The binder covered a surface of helices and loops on a DUF4332 domain-containing protein from Cyanophyceae. That surface offered hydrophobic side chains, exposed backbone and several positively charged lysines and arginines. All structures and binding effects described here were computed, not measured.

Target sequence: MSPKPKAPVNPVQSCDWPIEQLPGLSQQEISQLQNCGISTTKALIAQSQTLQAKVKLANKLQIHLQYVNKWVALADLARIPSVGTQYCGLLLHAGVGSVALLATIPTHRLHKQILRLQVATMQRRDLCPAVEQVQQWIQQAQAIA

Starting minibinder, 89 residues: SEEERAYMEFVLEEFREGPDMDSFFFVKQIVNEHAIDNDELIDLVWDAYEDPSEENLRTLKEAIDRAEATGKYSKDFISFLYKLLKIMQ

In silico complex, binder last:
Amino acid sequence: MSPKPKAPVNPVQSCDWPIEQLPGLSQQEISQLQNCGISTTKALIAQSQTLQAKVKLANKLQIHLQYVNKWVALADLARIPSVGTQYCGLLLHAGVGSVALLATIPTHRLHKQILRLQVATMQRRDLCPAVEQVQQWIQQAQAIA
Amino acid sequence: SEEERAYMEFVLEEFREGPDMDSFFFVKQIVNEHAIDNDELIDLVWDAYEDPSEENLRTLKEAIDRAEATGKYSKDFISFLYKLLKIMQ
């Protein structure tokens, strides 16, 4: 028997991941970030708060700014517990690159964009996240944002 | 803002240099951010990226023209859309 009832609105806690768990990073890229003191998604976000900070990081790593923008977007999205490292790539591919944007998109519109993406990439439709799961992502984005 | 315009130009240049899935992600994000109330425009941008046929590009141009005529969208975003169209041609 549960000793306490849950609050009507649960606070959503931001997740922090080892950087090597983000999708789409090569081992070389992971090592470069770690050598700069960036071993977690929280650290990457903290060092990338502004365009100037992202440009500085890109220059330090001698990579195109686009890679930093991609990694920061994935790290930001992965903060959402129901998204994590499993779905941050899918959201990025759907054109959602931040928690702030995710918090504003109507559930059915995002679900439609994901279905369209899955069909275009020949993914199995039975593996497409359900509308309810997409709704959970958006709701948690709103609580964190 | 000058920062928003600069970011849009950066995204366009990255897409121009390599029109691949990675560079298109950020194009989609700008479109989602600025055209949240315009499903047709969003879908037509996706259509033109997936298949830049003469018909799809013409249909997209007509939707951008309509969006501009509404006066609802910033000049920077409308400029972004026309430049994006030119890159796809």

Each mutant was made from, and compared with, the best design so far, called the template.

## Mutant 1: Tyr7 and Gln29

The binder received asparagine in place of Tyr7, which had grazed target Asn69 from helix 1, and serine in place of Gln29, which had rested against target Gly97 and Leu101 from helix 2. This variant gave a gain in predicted affinity and became the template. Ser29 hydrogen-bonded to the Gly97 backbone, while Asn7 made no lasting contact. The new bond may have helped, but this comparison alone could not separate the substitutions.

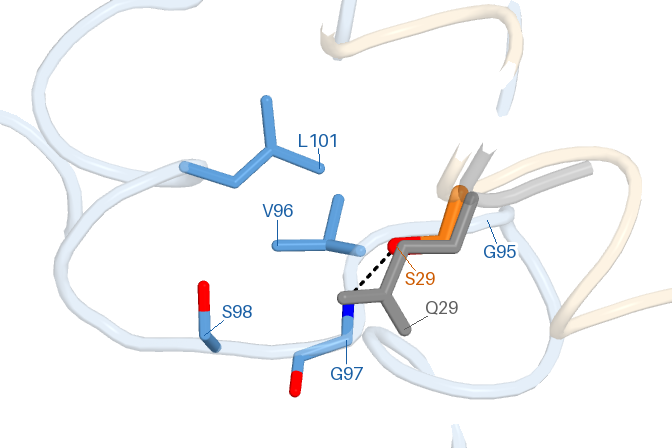
Serine (orange) in place of binder Gln29 (gray), with target residues including Gly97 and Leu101 in blue. Here and below, any dashes link polar atoms that lie close in one sampled model; the description keeps to bonds found in a majority of the models.

## Mutant 2: Glu3

Aspartate went in place of Glu3, which had brushed target Leu51 from helix 1. The prediction was no change from the template, which was kept. The shorter acid had no stable contact, but there had apparently been little to lose.

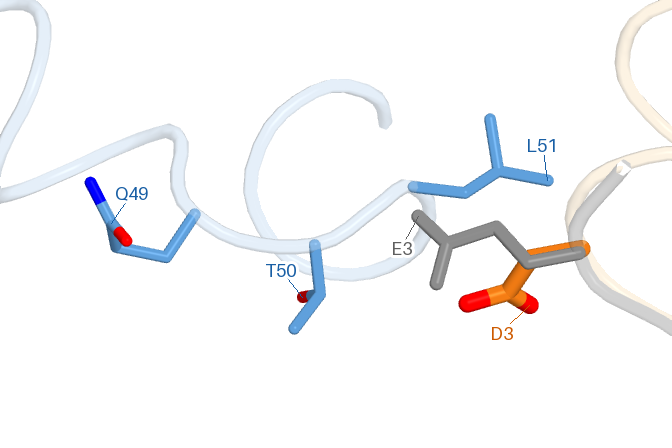
Aspartate in place of binder Glu3, with target Thr50 and Leu51.

## Mutant 3: Phe10

Glutamine stood in place of Phe10, a helix 1 residue lying against target Leu65 and Gln66. The computed interface was likely as good as the template's, and Phe10 stayed. Gln10 still touched Leu65 and hydrogen-bonded to target Asn69, so a polar bond may have offset the lost aromatic packing.

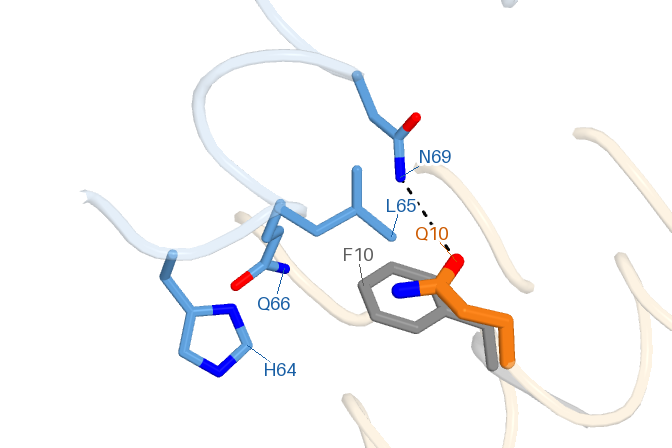
Glutamine in place of binder Phe10, with target Leu65, Gln66 and Asn69.

## Mutant 4: Phe26

Helix 2 received leucine in place of Phe26, whose ring had nestled among target Asn69, Lys70, Ala73 and Leu92. In silico, this lowered affinity sharply, and it was dropped. Leu26 held none of those contacts steadily. Hydrophobicity alone was apparently insufficient without the ring's reach and flat face.

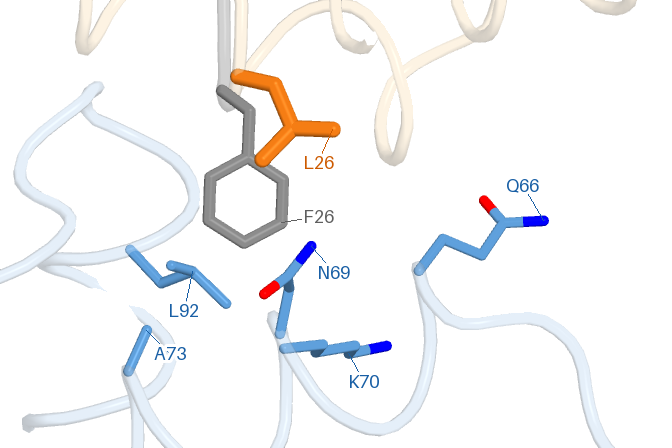
Leucine in place of binder Phe26, with target Asn69, Lys70, Ala73 and Leu92.

## Mutant 5: Ile42

Helix 3 received aspartate in place of Ile42, which had leaned on target Arg109. Modelling flagged the mutant as probably looser than the template, so Ile42 remained. Asp42 formed a salt bridge with Arg109 and a hydrogen bond with target Gln113, but binder helix 2 lost packing against target Lys70, His93 and Gly95. The new bonds perhaps failed to repay those losses and the cost of stripping water from a carboxylate.

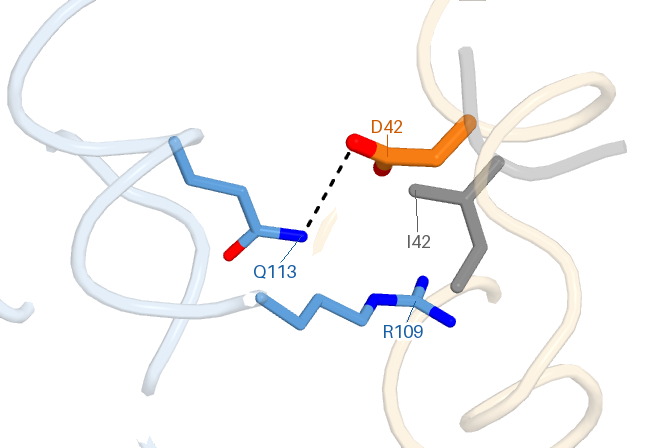
Aspartate in place of binder Ile42, with target Arg109 and Gln113.

## Mutant 6: Asn7

Tyrosine returned in place of Asn7, which had lacked a steady partner on the target. This was a predicted improvement on the template and was carried forward. Tyr7 packed against and hydrogen-bonded to target Asn69, while binder Phe10 gained contact with target Leu51 and Asn69. The long aromatic side chain probably helped seat helix 1. The new template differed from the start only by Ser29, which therefore accounted for the first mutant's gain.

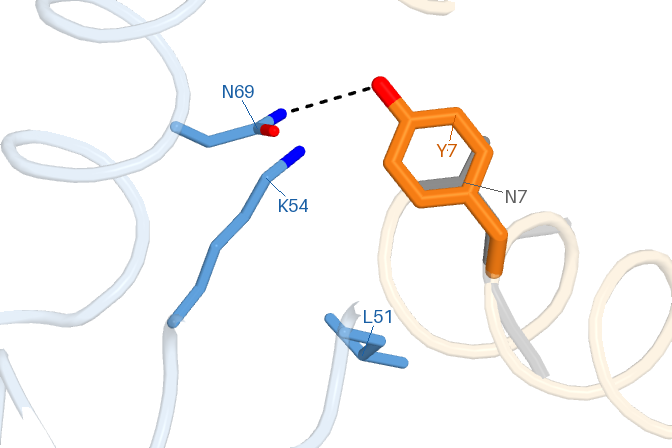
Tyrosine in place of binder Asn7, with target Leu51, Lys54 and Asn69.

## Mutant 7: Phe26

Glutamine went in place of Phe26, removing the ring from target Asn69, Lys70, Ala73 and Leu92. The variant showed a loss of predicted affinity and was set aside. Gln26 only grazed Asn69, and binder Tyr7 lost its hold on that residue. The site again seemed to need the ring, though the contacts did not explain why leucine had cost more.

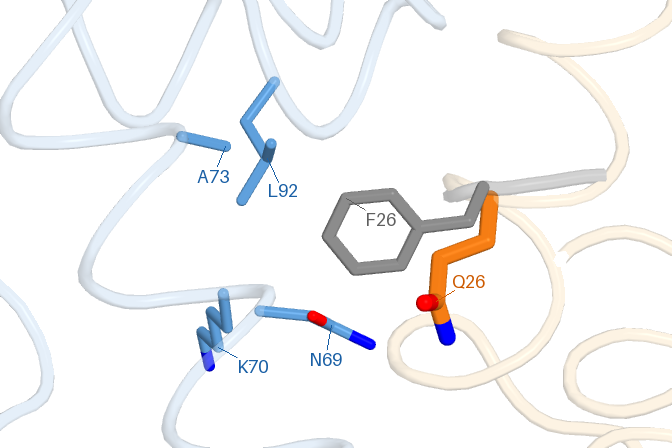
Glutamine in place of binder Phe26, with target Asn69, Lys70, Ala73 and Leu92.

## Mutant 8: Ile36

The loop after helix 2 received serine in place of Ile36, which had lain against target Ile105 and Pro106. The computed interface was likely worse than the template's, and Ile36 was retained. Ser36 made a backbone hydrogen bond to target Arg109 but gave up the packing, presumably being too small and polar to cover that hydrophobic patch.

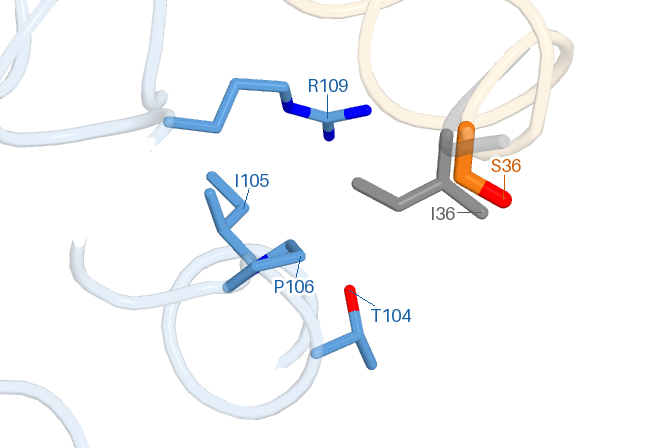
Serine in place of binder Ile36, with target Ile105, Pro106 and Arg109.

## Mutant 9: Asp47

Tyrosine stood in place of Asp47, which had formed a salt bridge from helix 3 to target Arg116. In silico, affinity fell steeply, and the template was kept. Tyr47 lay against Arg116, and binder Ile42 lost contact with target Arg109. A neutral ring was apparently a poor exchange for the charge pair.

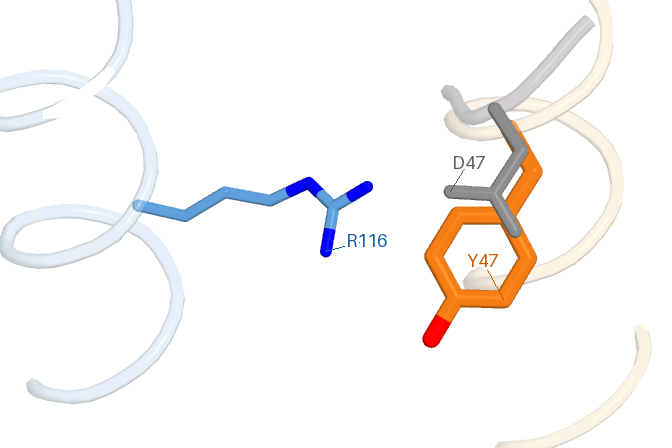
Tyrosine in place of binder Asp47, with target Arg116.

## Mutant 10: Phe10

Leucine went in place of Phe10, which by now touched target Leu51, Leu65 and Asn69. The prediction marked it as probably looser than the template, and it was dropped. Leu10 reached only Leu65, and binder Tyr7 let go of Asn69. The larger ring probably both spanned this patch and supported its neighbour.

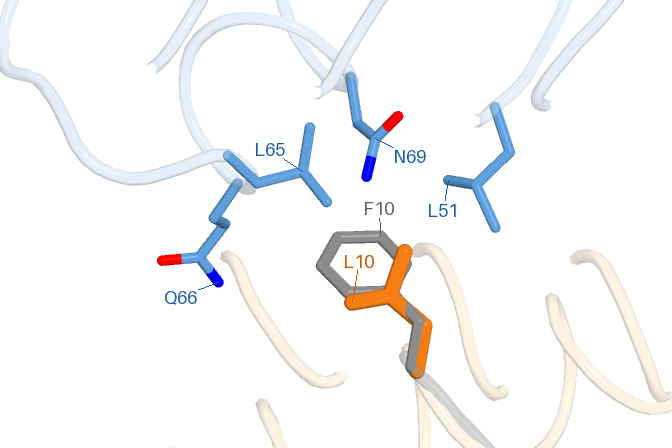
Leucine in place of binder Phe10, with target Leu51, Leu65 and Asn69.

## Mutant 11: Glu3

Proline went in place of Glu3, which in this template hydrogen-bonded to the backbone of target Leu51. Predicted affinity was at parity, and Glu3 stayed. Pro3 made no persistent contact, while binder Ile36 picked up target Thr104. The lost bond, near the end of the chain, probably contributed little, and helices often tolerate proline in their first turn.

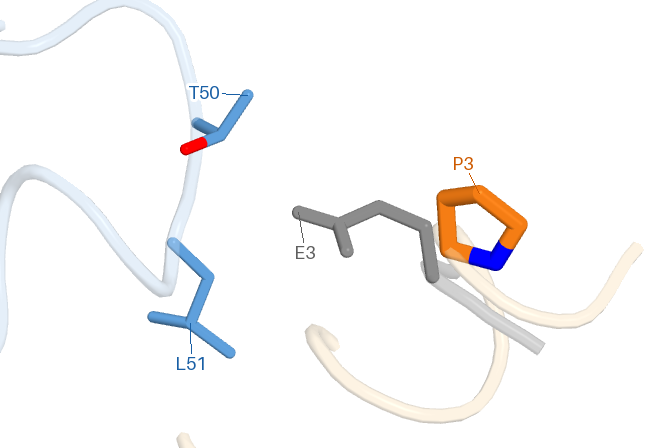
Proline in place of binder Glu3, with target Thr50 and Leu51.

## Mutant 12: Ser29

Threonine stood in place of Ser29, the hydrogen-bond partner of the target's Gly97 backbone. This was a predicted regression from the template and was not kept. Thr29 pressed against target Gly95 and Val96 without that bond, and binder helix 1 lost contacts with target Leu51 and Asn69. Since glutamine had also packed without bonding, this loop seemed to suit a small, unbranched side chain bearing a hydroxyl.

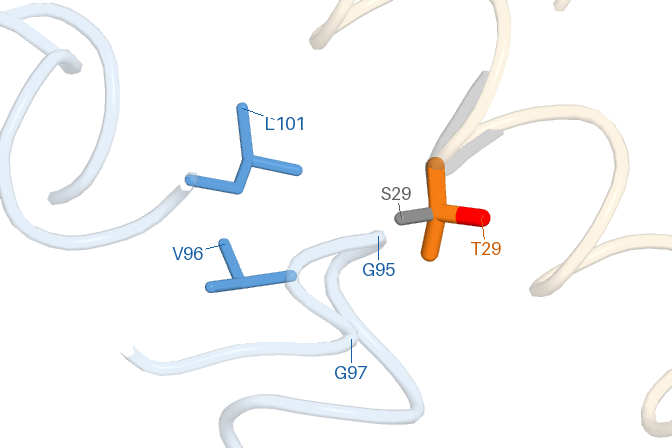
Threonine in place of binder Ser29, with target Gly95, Val96 and Gly97.

## Mutant 13: Phe10

Aspartate went in place of Phe10, taking the ring away from target Leu51, Leu65 and Asn69. The modelled interface was likely poorer than the template's, so Phe10 remained. Asp10 only skimmed Leu65 and Asn69, while binder Tyr7 and Phe26 lost target Asn69 and Ala73, respectively. Like leucine, aspartate failed to engage Asn69 firmly. Glutamine had done so, which may explain why it was tolerated, although its template had lacked Tyr7.

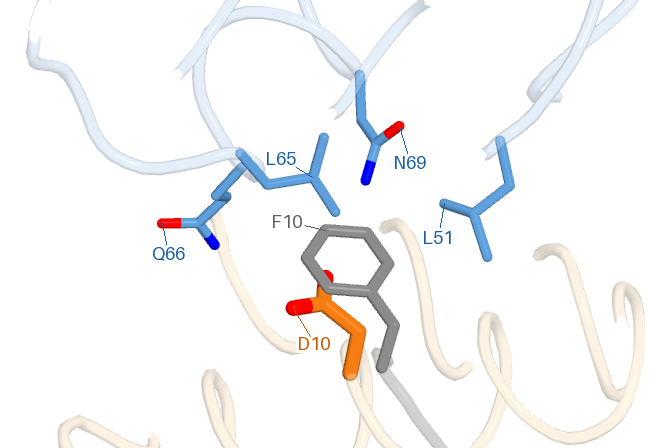
Aspartate in place of binder Phe10, with target Leu51, Leu65 and Asn69.

## Mutant 14: Phe25

Helix 2 received alanine in place of Phe25, which had rested on target Leu92 and His93. In silico, this raised affinity, and the mutant became the template. Ala25 kept both contacts, while binder Asp22 gained packing against target Lys70 and a hydrogen bond to His93. The bulky ring had perhaps kept the neighbouring turn of helix from settling onto the target.

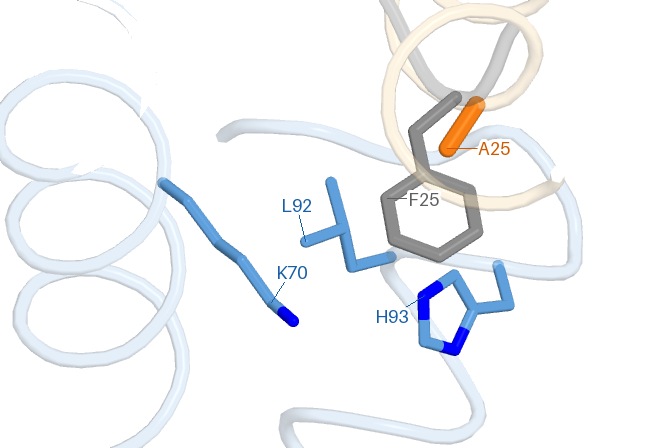
Alanine in place of binder Phe25, with target Lys70, Leu92 and His93.

## Mutant 15: Trp46

Tyrosine went in place of Trp46, which had covered target Gln113, Arg116 and Leu117 from helix 3. Modelling flagged it as probably indistinguishable from the template, and Trp46 stayed. Tyr46 kept Gln113 and Arg116, lost Leu117 and hydrogen-bonded to the backbone of target Ala94. Its hydroxyl may have compensated for its smaller ring.

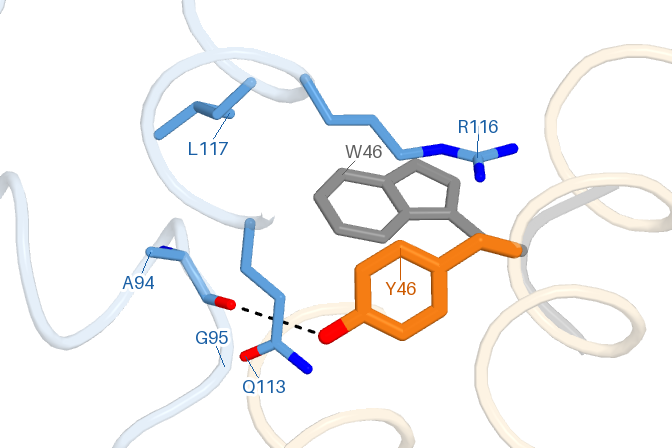
Tyrosine in place of binder Trp46, with target Ala94, Gln113, Arg116 and Leu117.

## Mutant 16: Asp37

Phenylalanine stood in place of Asp37, a loop residue in faint contact with target Arg109. The variant matched the template in predicted affinity and was not adopted. Phe37 merely brushed target Pro106 and Arg109, suggesting that the position was too peripheral to bury a ring.

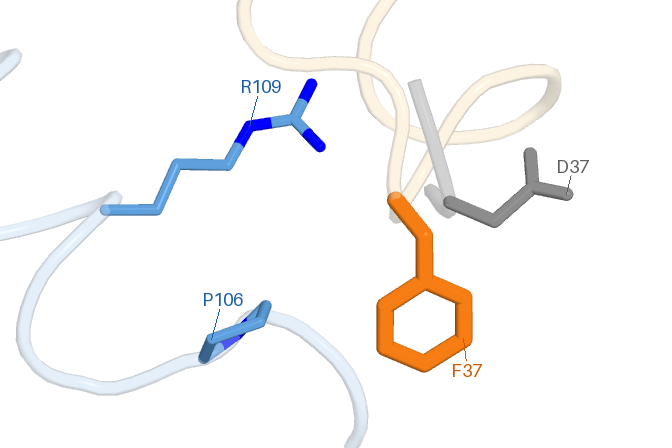
Phenylalanine in place of binder Asp37, with target Pro106 and Arg109.

## Mutant 17: Asp37 and Asn38

Alanines went in place of Asp37 and Asn38, loop residues that had each grazed target Arg109. No change from the template was predicted, and neither was carried forward. Both alanines stayed marginal to Arg109, so the original polar side chains had probably added little.

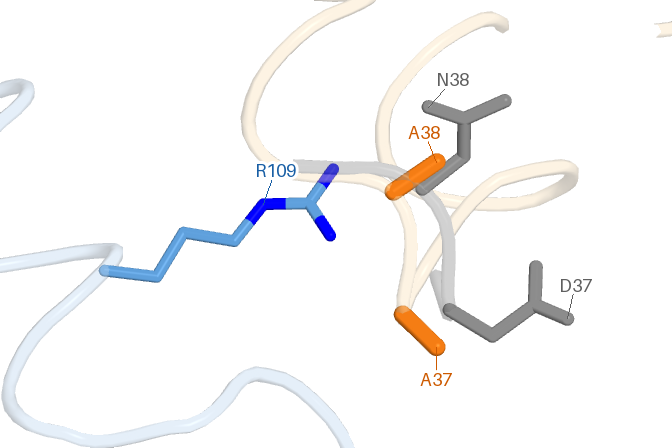
Alanines in place of binder Asp37 and Asn38, with target Arg109.

## Mutant 18: Lys28

Helix 2 received alanine in place of Lys28, which had hydrogen-bonded to the backbone of target His93 and lain against target Gly95. The computed interface was likely equal to the template's, and Lys28 remained. Ala28 lost the bond and scarcely reached Gly95, while binder Trp46 exchanged target Leu117 for Ala94. A flexible lysine's hydrogen bond, competing with water, may have been worth little.

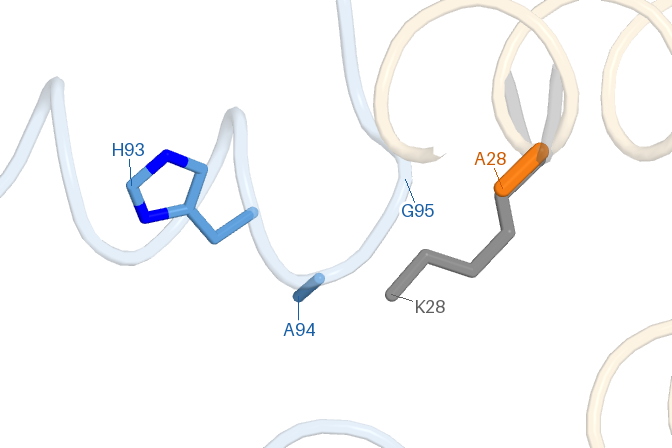
Alanine in place of binder Lys28, with target His93, Ala94 and Gly95.

## Mutant 19: Asn38

Histidine went in place of Asn38, which had only skirted target Arg109. In silico, affinity was unaltered, and the template stood. His38 made a backbone hydrogen bond to Arg109, and binder Asp43 gained a salt bridge with target Arg116. The contacts did not explain why these additions brought no benefit.

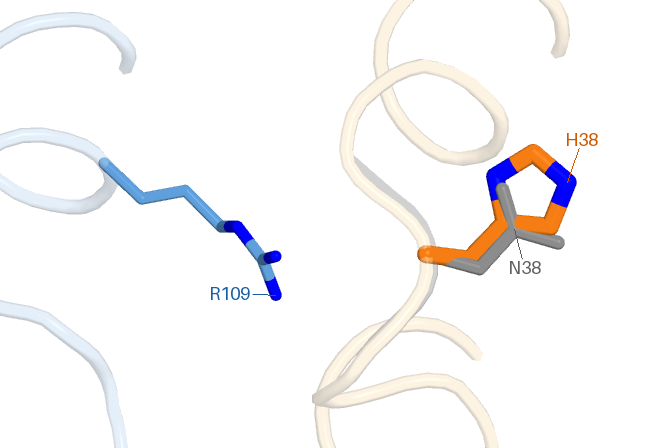
Histidine in place of binder Asn38, with target Arg109.

## What the predictions favored

The best design was mutant 14, with serine in place of Gln29 and alanine in place of Phe25. Its predicted binding was far better than that of the starting design, and its interface was modelled with confidence.

Final sequence: SEEERAYMEFVLEEFREGPDMDSFAFVKSIVNEHAIDNDELIDLVWDAYEDPSEENLRTLKEAIDRAEATGKYSKDFISFLYKLLKIMQ

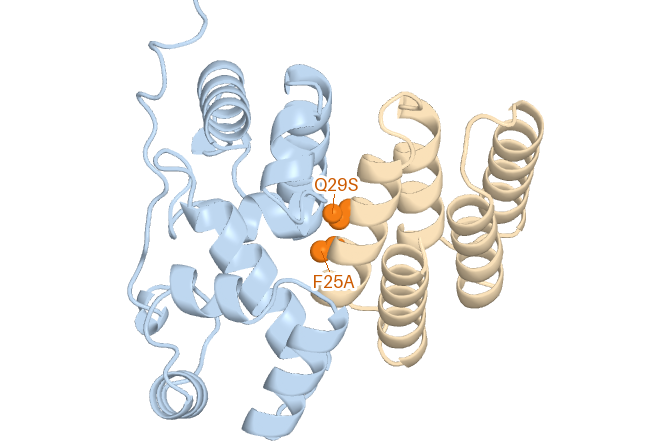
The final complex, with the target pale blue, the binder pale orange and the side chains that differ from the start as orange spheres.

On binder helix 1, the predictions favored aromatic Tyr7 and Phe10 against the target patch formed by Leu51, Leu65 and Asn69. On helix 2, they favored the Phe26 ring among target Asn69, Lys70, Ala73 and Leu92, a small alanine at position 25, and serine at 29 to bond with the target's Gly97 backbone. Further along, they favored hydrophobic Ile36 over target Ile105 and Pro106, Ile42 beside target Arg109, and acidic Asp47 opposite target Arg116. Either tryptophan or tyrosine served at binder position 46, and positions 3, 28, 37 and 38 tolerated the substitutions tried.

The predictions weighed most heavily against leucine in place of binder Phe26 and tyrosine in place of Asp47. They also disfavored asparagine at binder position 7, leucine or aspartate at 10, glutamine at 26, larger side chains at 29, and polar replacements for the isoleucines at 36 and 42, even where those replacements made new bonds to the target.